# Nanobody design against a RelE/StbE family toxin

The target is a type II toxin-antitoxin system mRNA interferase toxin of the RelE/StbE family, from Acidobacteriota.

Target sequence: MIVRWTPTGLRDLECLHAYVAEDNAEAAAINVERILAAIEELRRHPEMGRRGRVSGTRELVVSPYIIAYLVKGTALQILGIIHGARRWPELF

Starting nanobody, numbered sequentially along the chain: DVQLQASGGGSVQAGGSLRLSCVASQNIDDIIVMGWYRQVPGSQRERVALILFSSKSKAGSVEGRFTISRDNAKNSIYLQMNNLKPEDSAVYYCRAYYEYDYWGQGTQVTVSS

Folding the sequences together gives this model.
Amino acid sequence: MIVRWTPTGLRDLECLHAYVAEDNAEAAAINVERILAAIEELRRHPEMGRRGRVSGTRELVVSPYIIAYLVKGTALQILGIIHGARRWPELF
Amino acid sequence: DVQLQASGGGSVQAGGSLRLSCVASQNIDDIIVMGWYRQVPGSQRERVALILFSSKSKAGSVEGRFTISRDNAKNSIYLQMNNLKPEDSAVYYCRAYYEYDYWGQGTQVTVSS
Repeated sequence: MIVRWTPTGLRDLECLHAYVAEDNAEAAAINVERILAAIEELRRHPEMGRRGRVSGTRELVVSPYIIAYLVKGTALQILGIIHGARRWPELF
Repeated sequence: DVQLQASGGGSVQAGGSLRLSCVASQNIDDIIVMGWYRQVPGSQRERVALILFSSKSKAGSVEGRFTISRDNAKNSIYLQMNNLKPEDSAVYYCRAYYEYDYWGQGTQVTVSS
């Protein structure tokens, strides 16, 4: 299974890194690594996340972030990486 | 598939500098995250530096001594290593995250007292 990133998912990864990196570059790098490691596990086990709030999506918690994704054919599509304290999008 | 070729390792005295190179087999414009990791025998690989898709999101150098950079025209990333210490001795691996998690074969860095 291959990983595909939406433009929103890419932007979310960059933003979560940049936000933390203002104060702590090491912590920012750790968060990126945790997200990538979780996505690698999803690539191998795409059903491990819970059913998502948006119909047809799934969610995997990597605290404090939540990875929104779906499976489309042979691709795992990363829809967003959303801080758990933020409002959830109504549509992806 | 992305293939990664790391080079530039070698032996150097403490306080010296080295520049590592990693050439990717395809255009790196689309690669989400690239980085350098290091490993001594018997230990886990340790992150040295990351660089995200946008140049704004460069991550970390070891105590300000190491700097990651990328040159998309050459499909390459680099690690400039300054003020090397014996504890920096390791095999250095480059990594590219795209549709899969790809790793290079590594290049040995040896820093003598």

All structures and binding effects described here are computed predictions, not measurements.

## CDR2 and CDR3 against the helices and strands

Q: What happens when the starting nanobody takes Leu50→Phe in CDR2 and Glu99→Met in CDR3?

A: Predicted affinity is about the same, so the starting sequence remains the working design. Leu50 rests on the target's helical Ala29 and Val32, while Phe50 keeps only Val32. Met99 adds packing against target Ile2 and preserves the backbone-to-backbone hydrogen bond with Val3, a bond that needs no particular side chain.

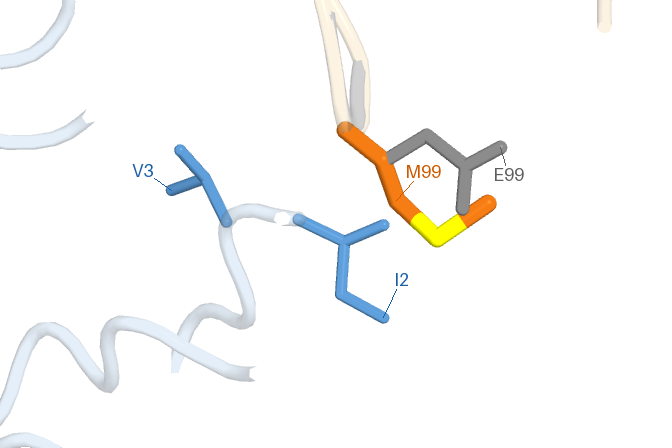
Glu99→Met beside target Ile2 and Val3, with the old side chain gray, the new one orange and target residues blue. Here and below, any dashes link polar atoms that lie close in one sampled model; some don't hold up in repeat predictions, and the text doesn't count them.

Q: How does the CDR3 pair Tyr97→Leu and Glu99→Leu fare?

A: It comes out behind in the prediction and is dropped. Tyr97 lies against target Trp5 and Leu36, and Glu99 bonds to the Val3 backbone. The variant cannot be placed reliably on the target, so its contacts are unknown and neither edit can be singled out.

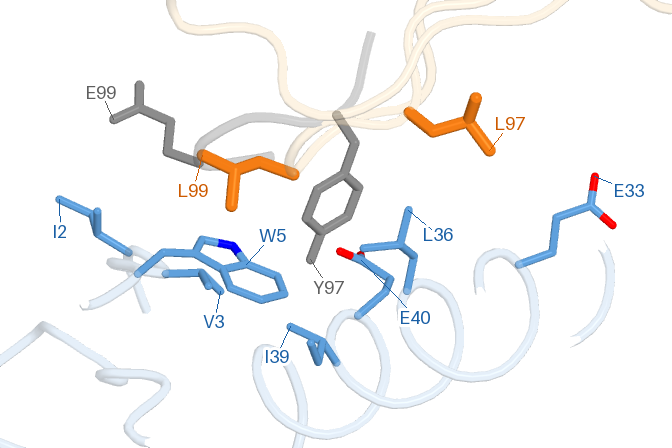
Tyr97→Leu and Glu99→Leu, with target residues including Val3, Trp5 and Leu36.

Q: What does Tyr100→Leu do in CDR3?

A: Predicted affinity hardly moves, and Tyr100 stays. The ring touches target Ile2 and Arg43, whereas the shorter leucine reaches only Arg43. Binder Ser54 gains a hydrogen bond to target Glu14, which may offset the lost packing.

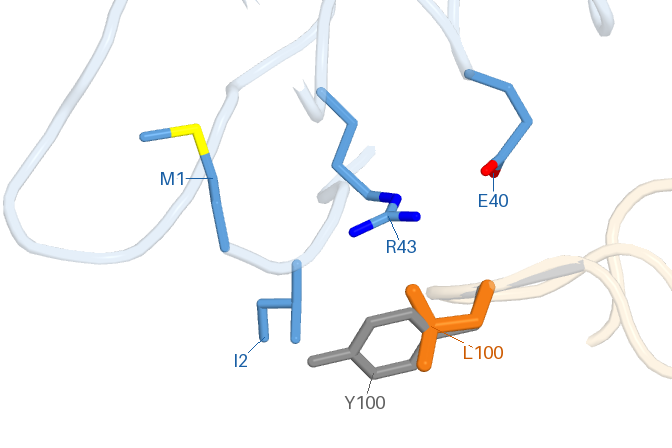
Tyr100→Leu near target Ile2 and Arg43.

Q: What follows from Leu52→Ala in CDR2 with Tyr97→Met in CDR3?

A: The pair comes out level in the prediction and is not kept. The nanobody shifts: Leu52 covers target Leu13, Glu14 and His17, but Ala52 sits on Ala29 and Val32. Binder Phe53 takes over Leu13 and His17, perhaps compensating. Met97, long and flexible, keeps the tyrosine's contacts with target Trp5 and Leu36.

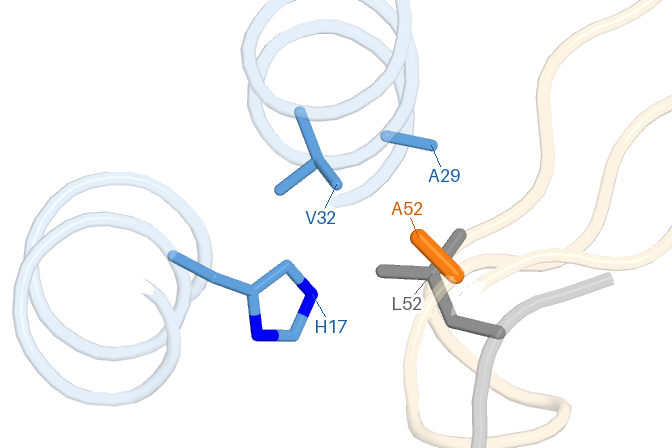
Leu52→Ala near target His17, Ala29 and Val32, with the old binder laid onto the new pose.

## The edges of the interface

Q: What is the effect of Ala59→Glu in CDR2 with Tyr98→Asn in CDR3?

A: Binding is expected to be much as before, and neither edit is adopted. Ala59 nestles against target His17 and Ala29, while the charged Glu59 only grazes His17. Binder position 98 skims target Val3 and Trp5 with either side chain.

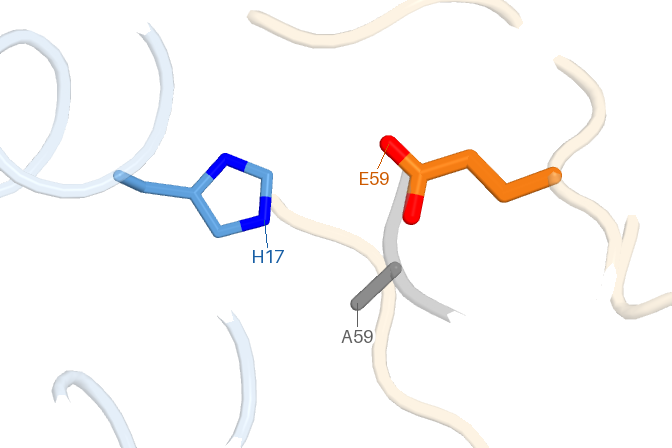
Ala59→Glu near target His17, with the old binder laid onto the new pose.

Q: How about Ser57→Thr in CDR2 with Glu99→Asp in CDR3?

A: The prediction shows little difference, so the working design stands. Ser57 brushes target Glu14 and His17, and Thr57 has no consistent partner. Asp99 retains the backbone bond to target Val3. Binder Asp101 ends up near the like-charged target Glu40, with no evident net cost.

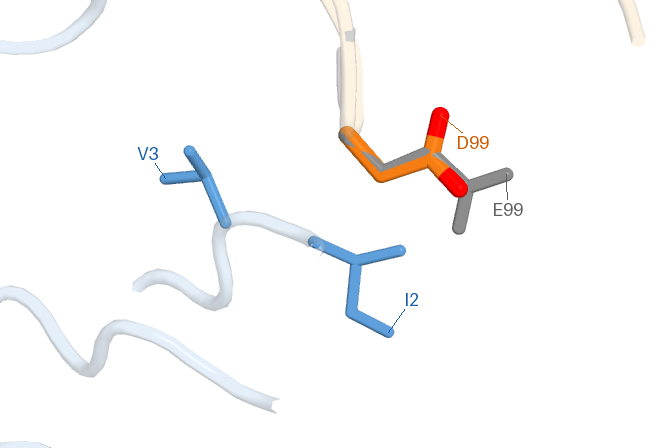
Glu99→Asp beside target Ile2 and Val3.

Q: What does Ser57→Asp do alone?

A: It leaves predicted affinity essentially unchanged and is set aside. The serine's faint contact with target Glu14 and His17 disappears, and the aspartate finds no lasting replacement. In this design, the position seems to contribute little.

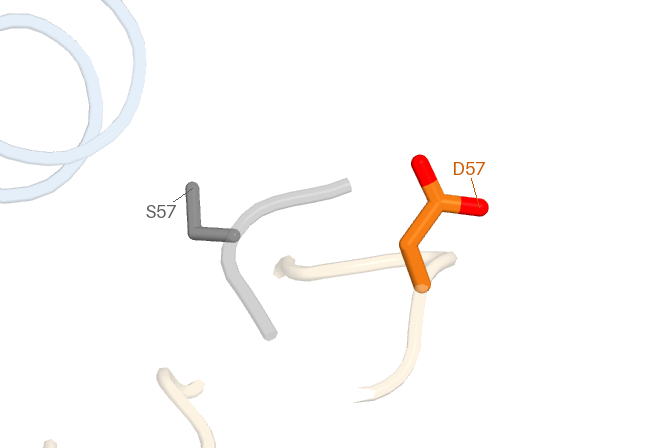
Ser57→Asp, with the old binder laid onto the new pose and no target residue near enough to draw.

Q: And Ser54→Ala, also in CDR2?

A: This variant ties in the prediction, and Ser54 stays. The serine hardly reaches target Glu14. Alanine packs against it, but a methyl group cannot hydrogen-bond to a carboxylate, and binder Ala59 loses touch with target His17.

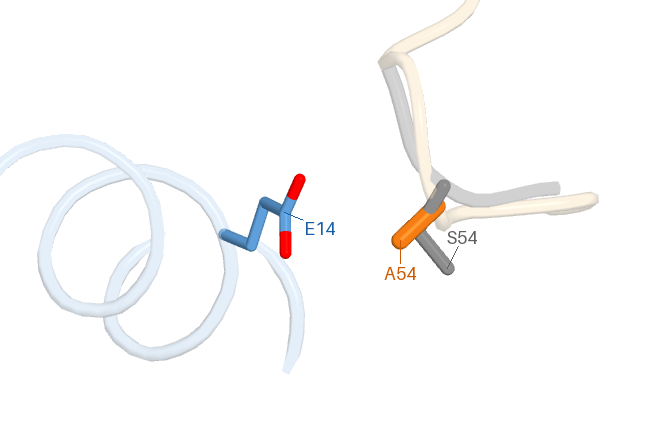
Ser54→Ala beside target Glu14.

Q: What comes of Arg95→Leu at the base of CDR3?

A: The variant is expected to be a weaker binder and is rejected. It yields no dependable pose, although Arg95 only skims target Leu36, so the contacts do not explain the loss. The arginine may support the loop or complement target Glu33, with which it forms a salt bridge in some variants.

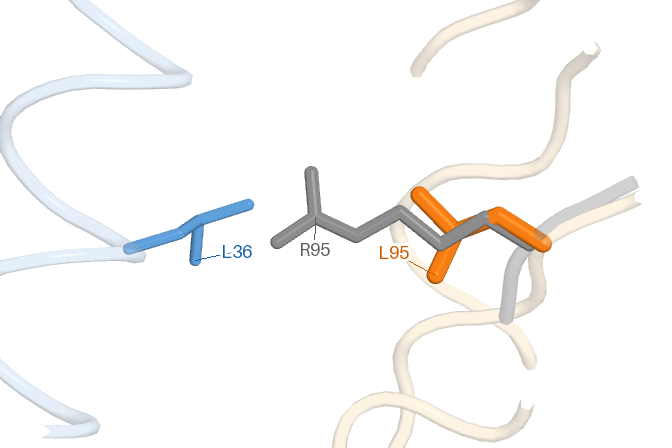
Arg95→Leu near target Leu36.

Q: What does Ser57→Thr do without a second edit?

A: Predicted affinity holds steady, and Ser57 is retained. Threonine, one methyl group larger, packs on target His17 where serine only brushes it, but the added contact brings no clear benefit.

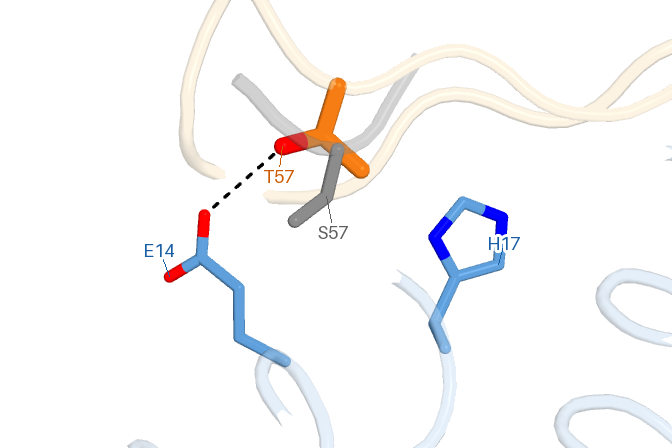
Ser57→Thr near target Glu14 and His17.

Q: What is the result of Ala59→Asn in CDR2?

A: Predicted affinity is higher, and this becomes the working design. Where alanine only packs on target His17 and Ala29, asparagine hydrogen-bonds to His17 and the Ala25 backbone. Binder Ser54 and the Phe53 backbone also gain bonds to target Glu14. A short, neutral amide that both donates and accepts hydrogen bonds probably fits here in a way the longer, charged glutamate does not.

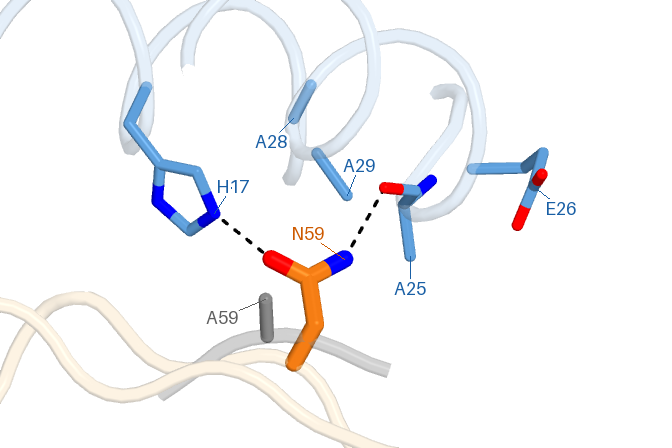
Ala59→Asn among target residues including His17, Ala25 and Ala29.

## CDR1 and the hydrophobic surface

Q: With Asn59 in place, what do Val33→Leu in CDR1 and Tyr97→Lys in CDR3 do?

A: Predicted affinity is lower, so both are discarded. Binder positions 33 and 97 keep touching target Leu36. Lys97 turns the tyrosine's hydrogen bond with target Glu40 into a salt bridge, but also brings its positive charge near target Arg43. That repulsion, or the loss of CDR2 backbone bonds to target Glu14, may outweigh the gain, though the two edits cannot be separated.

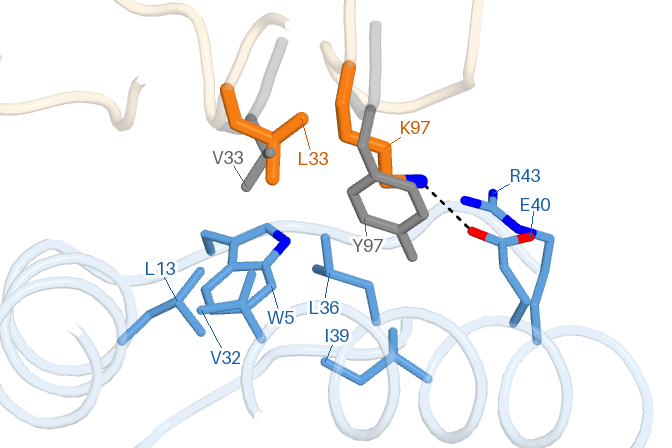
Val33→Leu and Tyr97→Lys, with target residues including Leu36, Glu40 and Arg43.

Q: How does Ile32→Pro in CDR1 fare alongside Glu99→Ser in CDR3?

A: The pair comes out far ahead in the prediction and joins Asn59 in the working design. Pro32 covers target Trp5 and Leu10 as isoleucine does, and its ring may stiffen the loop. Glu99, which in the preceding design packs on target Ile2, gives way to a serine that makes the backbone bond with Val3. In CDR2, backbone bonding to target Glu14 moves from Phe53 and Ser54 to Ser57. The credit belongs to the two edits together.

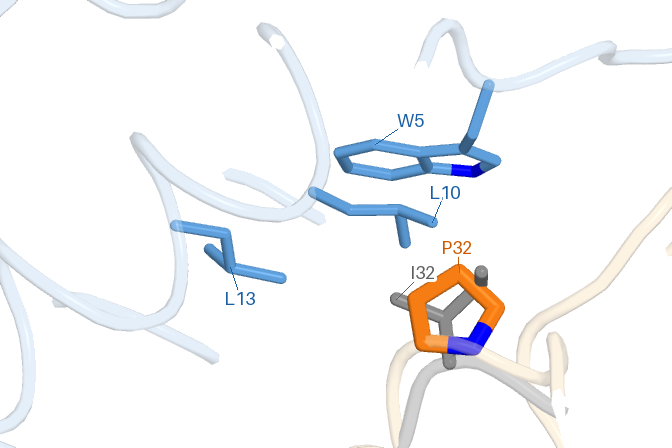
Ile32→Pro beside target Trp5, Leu10 and Leu13.

Q: What do Leu50→Pro in CDR2 and Ser99→His in CDR3 bring?

A: A weaker binder is expected, and the working design is unchanged. His99 adds a second bond to the target's Val3 backbone and touches Arg4. However, Pro50 loses leucine's contact with target Ala29, the pose shifts, and framework Arg47 gives up its salt bridge to target Glu33. Proline, lacking a backbone NH, may distort this stretch, but neither edit is tested alone.

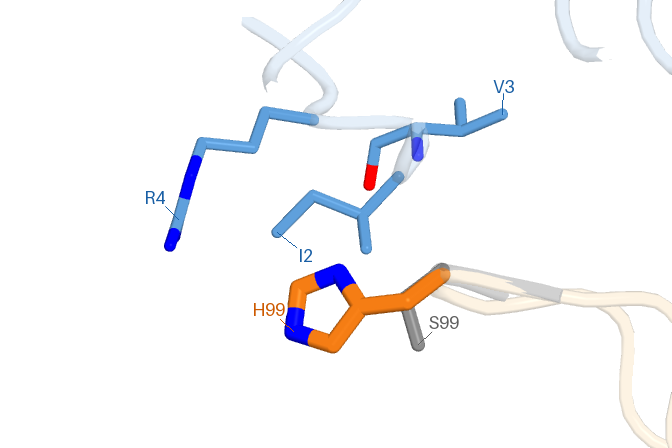
Ser99→His beside target Ile2, Val3 and Arg4.

## CDR2 around target Glu14 and His17

Q: What does Ser54→Thr do?

A: Predicted affinity is similar, so Ser54 remains. Either hydroxyl can hydrogen-bond to target Glu14, and threonine's extra packing on that residue adds nothing evident.

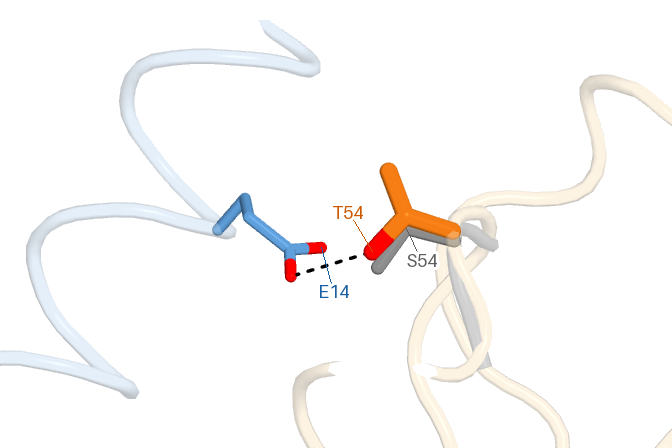
Ser54→Thr beside target Glu14.

Q: What happens with Pro32→Ile in CDR1 and Leu50→Val in CDR2?

A: Predicted affinity is much lower, and the pair is dropped. Ile32 touches target Leu13 as well as Trp5 and Leu10, but the shorter Val50 leaves Ala29 and only grazes Glu33. Binder Phe53 loses target Leu10, and Ser57 loses its bonds to Glu14. The result is consistent with Pro32 mattering, though Val50 could equally be responsible.

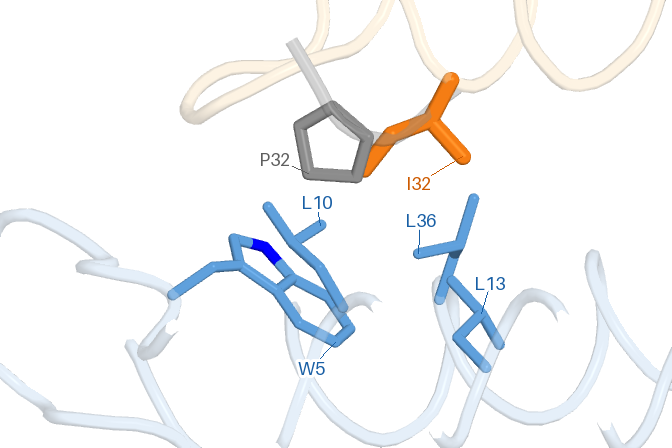
Pro32→Ile near target Trp5, Leu10, Leu13 and Leu36.

Q: How do Leu52→Val and Ser57→Thr fare together in CDR2?

A: They come out about even in the prediction and are not adopted. Val52 keeps target Leu13, Glu14 and His17 and adds Val32. Thr57 exchanges serine's bonds to Glu14 for packing on His17, Ala25 and Ala29. Binder Ser54 and Asn59 lose their hydrogen bonds, while Ser55 gains one to target His17. The new contacts apparently balance the lost ones.

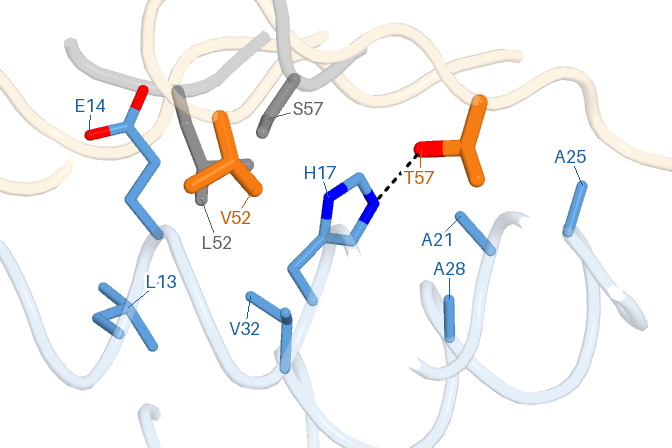
Leu52→Val and Ser57→Thr, with target residues including Leu13, Glu14, His17 and Ala25.

## The whole interface

The best design carries Ile32→Pro, Ala59→Asn and Glu99→Ser. Its interface is modelled with confidence, and its predicted affinity is far higher than that of the starting nanobody.

Final sequence: DVQLQASGGGSVQAGGSLRLSCVASQNIDDIPVMGWYRQVPGSQRERVALILFSSKSKNGSVEGRFTISRDNAKNSIYLQMNNLKPEDSAVYYCRAYYSYDYWGQGTQVTVSS

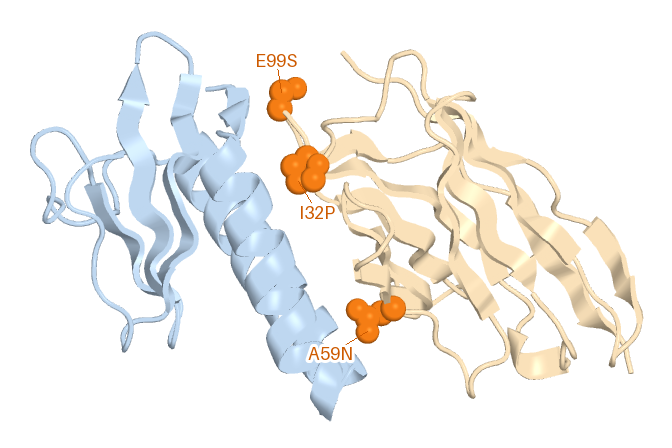
The final complex, with the target pale blue, the binder pale orange and side chains that differ from the start as orange spheres.

The predictions favor nonpolar cover for the target's hydrophobic surface: binder Pro32 on Trp5 and Leu10, Phe53 on Leu10, Leu52 on Leu13, Leu50 on Ala29, and Val33 and Tyr97 on Leu36. Binder Tyr100 rests on Ile2 and Arg43, where leucine is tolerated.

Around that surface, they favor small, neutral hydrogen-bonding side chains. Binder Asn59, the only gain traced to a single edit, engages target His17 and the Ala25 backbone, while Ser54 and Ser57 meet Glu14. Framework Arg47 supplies positive charge to target Glu26 and Glu33, and Tyr37 also bonds to Glu33. Binder position 99 pairs with target Val3 through its backbone and accepts several side chains, with serine in the best design.

The predictions argue against replacing binder Arg95 with leucine. On the weaker evidence of paired edits, they also disfavor proline or valine at 50, leucine or lysine at 97, and giving up Pro32. An added contact or salt bridge is not enough when the rest of the interface loosens to accommodate it.